Scientist: This site on RecO, a DNA repair protein from Mailhella, mixes exposed aromatic rings with arginines. How does a small binder cover the greasy surface while accommodating the charges beside it?

The target sequence is MQWTDDALVLRIGKFREADLWVRLLAREKGLVTAFAFGGSRSRRRFTGCLDVYNRIRASAAYSRDGRFLNLQEATLLAGPERLRRDWRRQGMAANCVCFLEAMGVPPDNAQAGYALMHGMFQLLEEEAVLSPVMPVLFRFRLAAEQGYAPELKVCARCGRALSGVEQAHFLVGEGAVCCPSCRRPGDMSLFLGQEALDVLGKVKEYSPQSWGRLDPSPEGARQAARLIDAFVRYHLGLEWANGRFKAM

The starting 72-residue minibinder is SLFGYTVEELKAMSREELEKVFKKALSSMFDVKNENDITVDVSEDKSELIMKLGGETSQFDVDLLIEAFSNA

Folding the sequences together gives this model.
Amino acid sequence: MQWTDDALVLRIGKFREADLWVRLLAREKGLVTAFAFGGSRSRRRFTGCLDVYNRIRASAAYSRDGRFLNLQEATLLAGPERLRRDWRRQGMAANCVCFLEAMGVPPDNAQAGYALMHGMFQLLEEEAVLSPVMPVLFRFRLAAEQGYAPELKVCARCGRALSGVEQAHFLVGEGAVCCPSCRRPGDMSLFLGQEALDVLGKVKEYSPQSWGRLDPSPEGARQAARLIDAFVRYHLGLEWANGRFKAM
Amino acid sequence: SLFGYTVEELKAMSREELEKVFKKALSSMFDVKNENDITVDVSEDKSELIMKLGGETSQFDVDLLIEAFSNA
Repeated sequence: MQWTDDALVLRIGKFREADLWVRLLAREKGLVTAFAFGGSRSRRRFTGCLDVYNRIRASAAYSRDGRFLNLQEATLLAGPERLRRDWRRQGMAANCVCFLEAMGVPPDNAQAGYALMHGMFQLLEEEAVLSPVMPVLFRFRLAAEQGYAPELKVCARCGRALSGVEQAHFLVGEGAVCCPSCRRPGDMSLFLGQEALDVLGKVKEYSPQSWGRLDPSPEGARQAARLIDAFVRYHLGLEWANGRFKAM
Repeated sequence: SLFGYTVEELKAMSREELEKVFKKALSSMFDVKNENDITVDVSEDKSELIMKLGGETSQFDVDLLIEAFSNA
């Protein structure tokens, strides 16, 4: 079966002198790995397309026995240059890619995963100054899109609204947010000021390409990052080590 | 799944069983008619696969192969 889809090139490598494998995040098809036989030498089928971070329109077909995917042709839709030239931006992109791969992309949520990664590549391409917190914010947003992130609008214990509150607490053991009056002696919790709650809420609401406008203070960013790190580690069971996310 | 194995099962296989499974998958991929024309060796740490076919040596990352063939 043959298909055409818009895709982001996440990883690429040679497995033979002329032959490539390409890891794609396809808008409709999700995370796929395709083989481009002769791809390192092709001047027509893949002109300018097969490089990491490119957005392409890819045409692919499964083998006769359905065991692997052949990349047949590609057209370049966008080739980010600042992202490609800057090792810090590349490190941020790689971290986001590793997290997305560790979480997986459910087939019924492929378009959302594509949109988020595309938005991150746009952010990493277009913003002149980037906070190192951006990959951490991506983890929270992707988790939210897949139904895992904690509720931020109401207290997990009493149900009161958290809009406009000056402080809240992330309950590490429960993976949930509560208002100050619901925190108990002995709870292992992380403090969240109003700015951190606002950042987390906006990350859930707005596309990544607009996150340059968030501009949280260092303290607000640290509080948000601490919540996200604890949630990812203890409730998603993932840890960043040695250039990858490892399952517990 | 590849030949009825899940990703988790493939990752847990012995080196020798992985060699057998991938020899079958790669023989199909490259339309190998005679099993004596292809050799497949998996490294001791199960990170790399070396295939020899038609006088050419090919190298694969085992984890990437598992994921690529499990999409079927």

Colleague: All the structures and outcomes here are computed, and none is measured. At the start, the binder's second helix places Met29 against target Phe35, Phe37 and Phe68, with Phe30 alongside. Its third strand brings Glu56 and Phe60 to target Arg16 and Phe15, and its third helix lies across target Trp21, Arg23, Thr33, Phe35, Arg67 and Phe68. This design is our first baseline.

Scientist: What happens with F69M, in the third helix?

Colleague: It gives a large predicted loss. Binder Phe69 rests against target Arg67 and Phe68, whereas the methionine candidate has no reliable placement on the target. A flat ring can lie against both an arginine and another ring, and a flexible methionine may be a poor substitute.

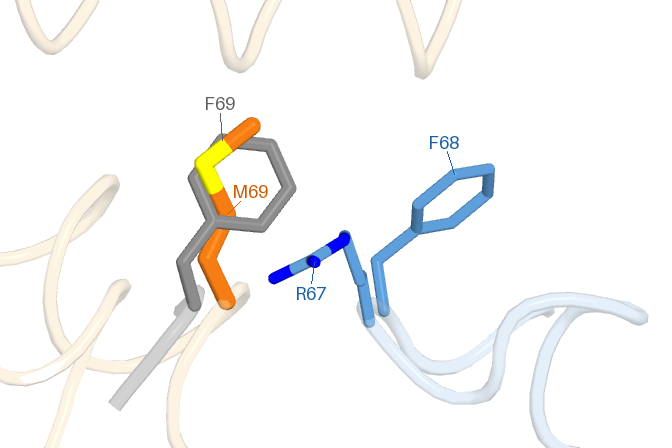
F69M beside target Arg67 and Phe68, with the old side chain gray, the new one orange and target residues blue. Only one of the repeated predictions is pictured each time, with dashes for its possible hydrogen bonds; the discussion ignores those that don't recur across predictions.

Scientist: And M29F/S58A, in the second helix and third strand?

Colleague: That candidate scores far below the baseline. Binder Met29 nestles among the target phenylalanines, and Ser58 only grazes target Phe15 and Arg16. With both replaced, the binding arrangement is too uncertain to read, and this pair alone cannot tell us which edit matters.

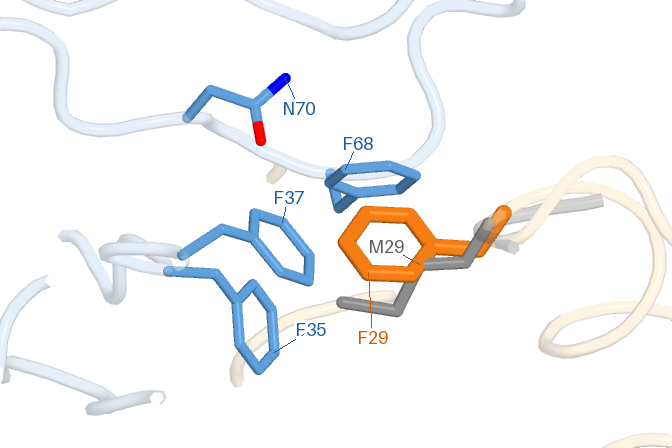
M29F, laid onto the earlier design's pose, with target Phe35, Phe37 and Phe68.

Scientist: How about L65M/A68L, both in the third helix?

Colleague: Predicted affinity decreases. Binder Leu65 hardly meets target Phe35, while Met65 reaches target Phe15. Leu68 keeps the alanine's contacts with target Thr33 and Phe35 and adds Phe15 and Trp21, but binder Ala72 leaves target Arg67. The extra bulk may shift the helix, though neither edit is isolated.

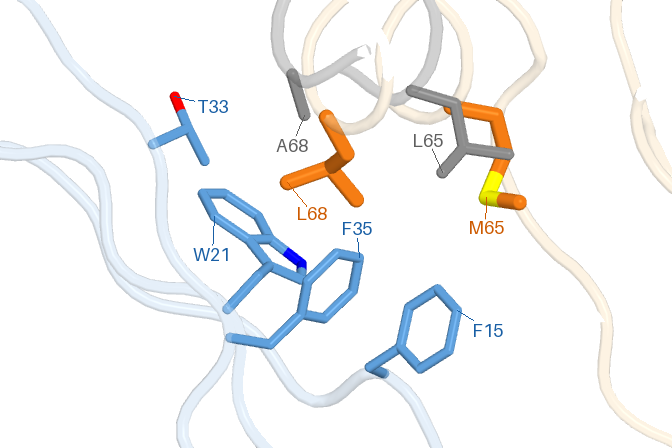
L65M/A68L with target Phe15, Trp21, Thr33 and Phe35.

Scientist: What does L64I do in that same helix?

Colleague: Predicted affinity increases greatly, and this becomes the baseline. Isoleucine sits against target Trp21, as leucine does. The new contacts appear farther along, where binder Asn71 meets target Val32 and Tyr62 and hydrogen-bonds to the Thr33 backbone. Isoleucine branches closer to the main chain, and that shape may seat the helix so that the loop after it reaches the target.

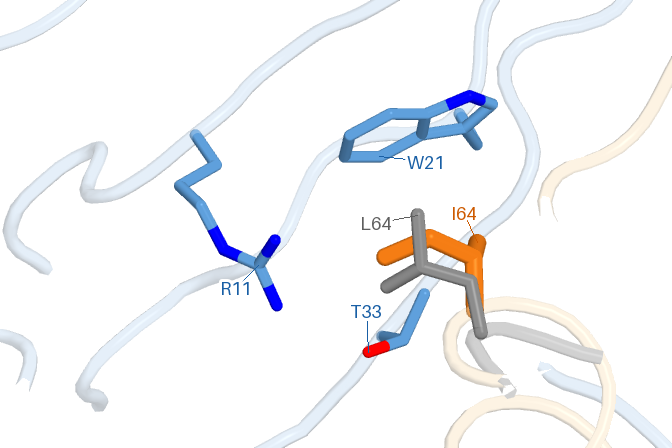
L64I with target Arg11, Trp21 and Thr33.

Scientist: With Ile64 in place, what about S28P/M29F in the second helix?

Colleague: The modelled interface deteriorates sharply, leaving no dependable arrangement to inspect. Binder Ser28 hydrogen-bonds to target Asp65 in the baseline, which proline cannot do, and proline can also distort a helix. The edit at 29 again disturbs the contact with the target phenylalanines, so either could be responsible.

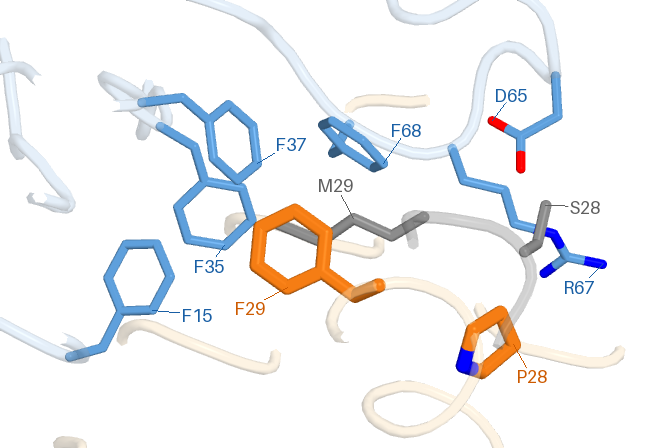
S28P/M29F with target Phe35, Phe37, Asp65 and Phe68.

Scientist: And A72N, at the binder's very end?

Colleague: It scores about level with the baseline, so Ala72 stays. Both alanine and asparagine merely brush target Tyr62 and Gly66. The added amide seems to find no useful partner.

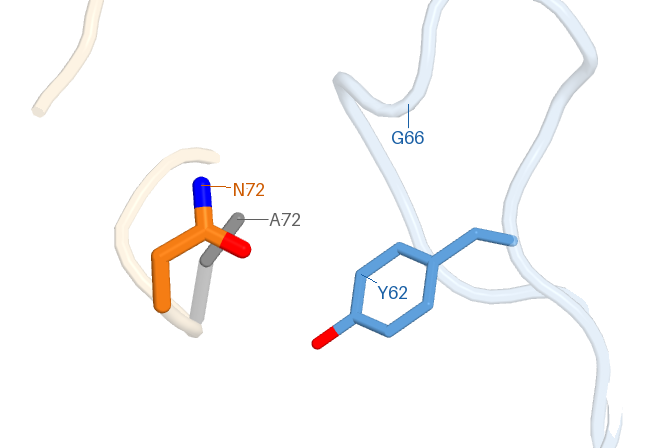
A72N near target Tyr62 and Gly66.

Scientist: How does F30Q/N71Y fare, in the second helix and the terminal loop?

Colleague: Predicted affinity is much lower. Binder Phe30 lies against target Arg16 and Phe37, while Gln30 offers only a hydrogen bond to Arg16. Tyr71 retains the asparagine's contacts and extends to target Phe68 and Leu69.

Elsewhere, binder Ser28 loses its bond to target Asp65, and binder Gln59 loses a main-chain hydrogen bond with target Phe15. Binder Glu56 also ends up near the like charge of target Glu17. Either the missing ring at 30 or the added bulk at 71 could be unsettling the fit.

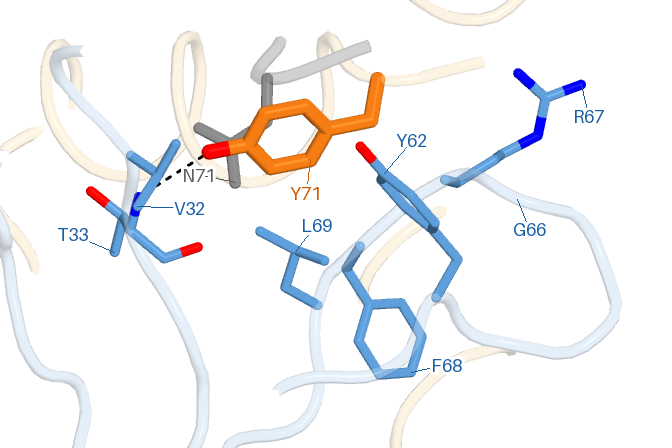
N71Y with target Val32, Thr33, Tyr62, Phe68 and Leu69.

Scientist: What about E67K/A68L, back in the third helix?

Colleague: The result is a large predicted loss. Binder Glu67 forms a salt bridge with target Arg23, and lysine puts a positive charge there instead. Leu68 spreads beyond target Thr33 and Phe35 to Phe15, Ala34 and Phe68, while the main-chain bond from binder Gln59 disappears. Repulsion and crowding are both plausible. Leu68 has now appeared in two losing candidates, but never alone.

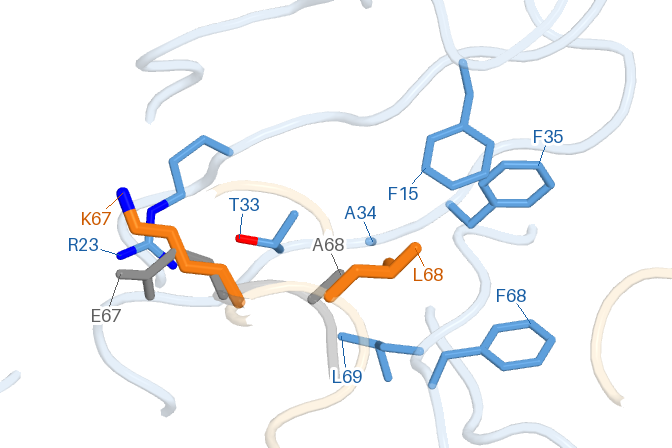
E67K/A68L with target Phe15, Arg23, Thr33 and Phe35.

Scientist: And F60L, in the third strand?

Colleague: Predicted affinity is essentially unchanged, and the baseline keeps Phe60. Leucine still touches target Phe15, and binder Leu26, Met29 and Phe30 now meet that ring too. Meanwhile, binder Ser58 leaves target Arg16 and the Gln59 main-chain bond is lost. These changes may offset one another, so an aromatic residue at 60 appears optional.

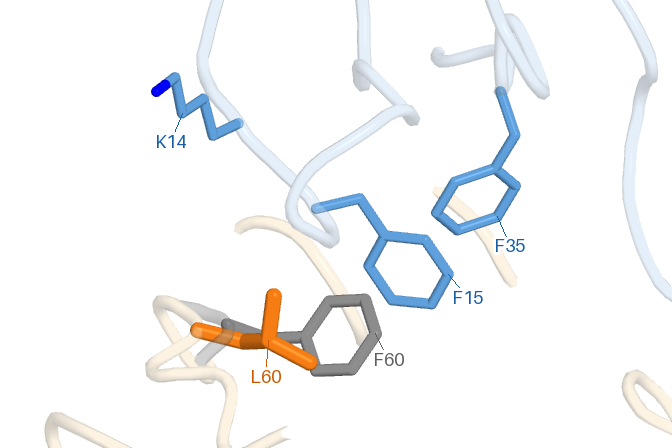
F60L with target Lys14, Phe15 and Phe35.

Scientist: What comes of S58A/D61E, along that strand?

Colleague: The modelled interface improves, and both edits join Ile64 in the baseline. Ala58 contacts target Phe15 and Arg16, just as serine does. Binder Asp61 only skims target Trp21, but Glu61 makes a salt bridge with target Arg11. Glutamate's extra methylene probably supplies the reach. That is the clearest explanation, although alanine may contribute too.

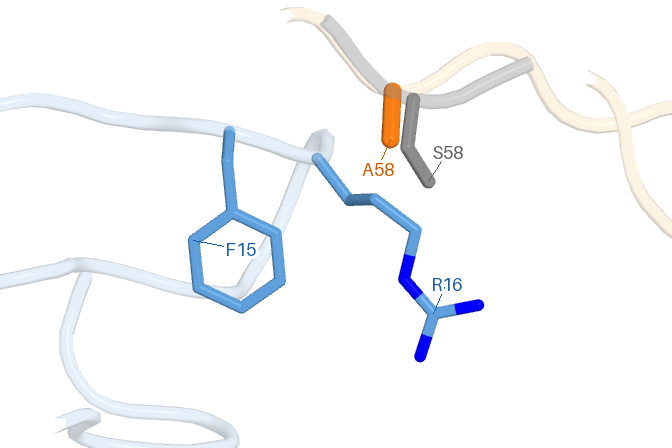
S58A with target Phe15 and Arg16.

Scientist: From that baseline, how does M29F/Q59T do, in the second helix and third strand?

Colleague: It scores far below, with no trustworthy position on the target. Binder Gln59 bonds to target Phe15 through its backbone, which threonine could in principle also do. Phenylalanine in place of Met29 is a recurring suspect, but it again has a companion edit.

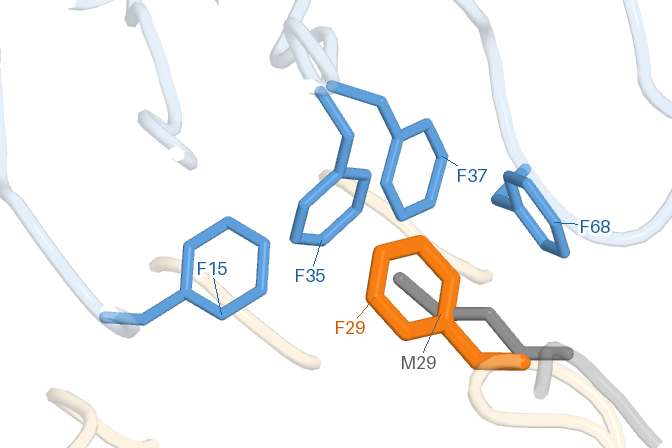
M29F with target Phe15, Phe35, Phe37 and Phe68.

Scientist: What about F3W/I64K, in the opening loop and third helix?

Colleague: Predicted affinity decreases steeply, and the binder sits differently. In the baseline, binder Phe3 touches target Arg67 and Ile64 touches target Trp21. Now Trp3 meets target Arg244, while Lys64 lies by target Lys14 and Phe15 and forms a salt bridge with Glu17. A charged side chain may be ill suited to covering Trp21, though the larger ring at 3 could also drive the move.

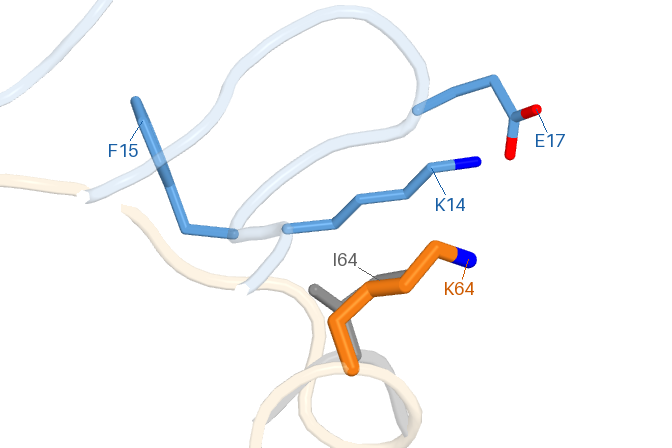
I64K with target Lys14, Phe15 and Glu17, the old binder laid onto the new pose.

Scientist: And E56K/F69W, in the third strand and third helix?

Colleague: This is a large predicted loss, and no convincing complex emerges. Lysine removes the acid that pairs binder position 56 with target Arg16. Tryptophan enlarges the ring facing target Arg67 and Phe68. Together with the methionine result, that is consistent with position 69 needing phenylalanine's particular shape, but the charge reversal alone might explain this outcome.

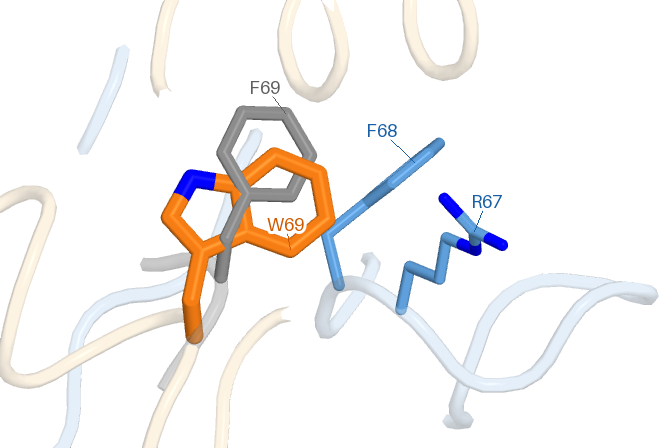
F69W with target Arg67 and Phe68.

Scientist: How about L2A/E56Q, in the opening loop and third strand?

Colleague: Predicted affinity is far lower. Binder Ala2 makes closer contact with target Arg67 than Leu2 does, but Gln56 scarcely reaches target Arg16, and the salt bridge is gone. Glutamine is about the size of glutamate, so the missing charge is a likely cause. Losing the leucine could also matter.

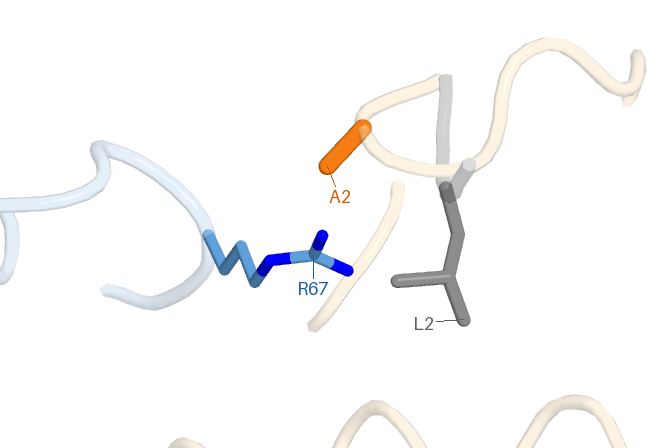
L2A beside target Arg67.

Scientist: What does M29F do by itself?

Colleague: The modelled interface deteriorates markedly. Binder Phe29 meets the same target residues as methionine, Phe35, Phe37 and Phe68, so the contacts alone do not explain it. Perhaps methionine bends to fit between the rings where a rigid phenylalanine cannot. This edit is damaging on its own and could account for the earlier losses that include it.

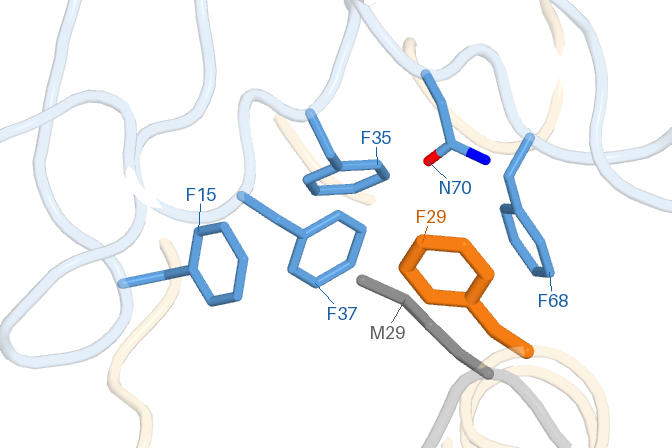
M29F with target Phe35, Phe37 and Phe68.

Scientist: Which design is best overall, then?

Colleague: The one carrying S58A/D61E/L64I. It scores far above the start, and its interface is predicted with confidence.

Its sequence is SLFGYTVEELKAMSREELEKVFKKALSSMFDVKNENDITVDVSEDKSELIMKLGGETAQFEVDILIEAFSNA

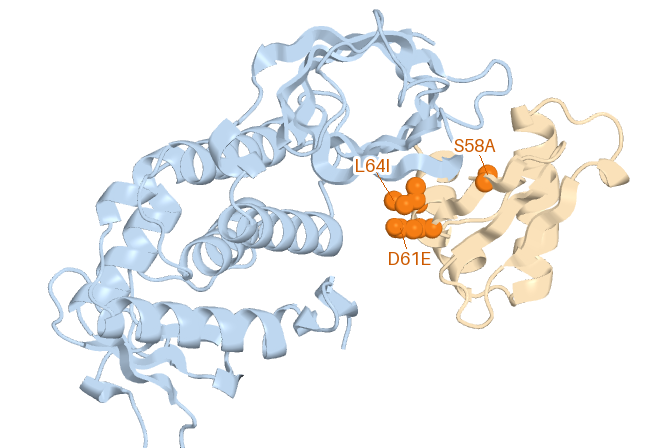
The final complex, with the target pale blue, the binder pale orange and side chains that differ from the start as orange spheres.

Scientist: So what does this target want from a binder?

Colleague: The predictions favor closely fitted hydrophobic side chains with acids around them. The firmest evidence is for binder Met29 among target Phe35, Phe37 and Phe68, Ile64 against target Trp21, and Phe69 against target Arg67 and Phe68. Binder position 60 accepts phenylalanine or leucine beside target Phe15, and 72 accepts alanine or asparagine.

With less certainty, since the edits come in pairs, they favor binder Glu56, Glu61 and Glu67 facing target Arg16, Arg11 and Arg23. The same caution applies to keeping binder Ser28 by target Asp65, Phe30 by Phe37, a small Ala68 by Thr33 and Phe35, and Asn71 bonded to the Thr33 backbone.

They argue against phenylalanine at 29 and methionine at 69 and, more tentatively, against lysine at 64, added bulk at 68, or removing the acids opposite the arginines. On this surface, touching more target residues does not by itself bring higher predicted affinity.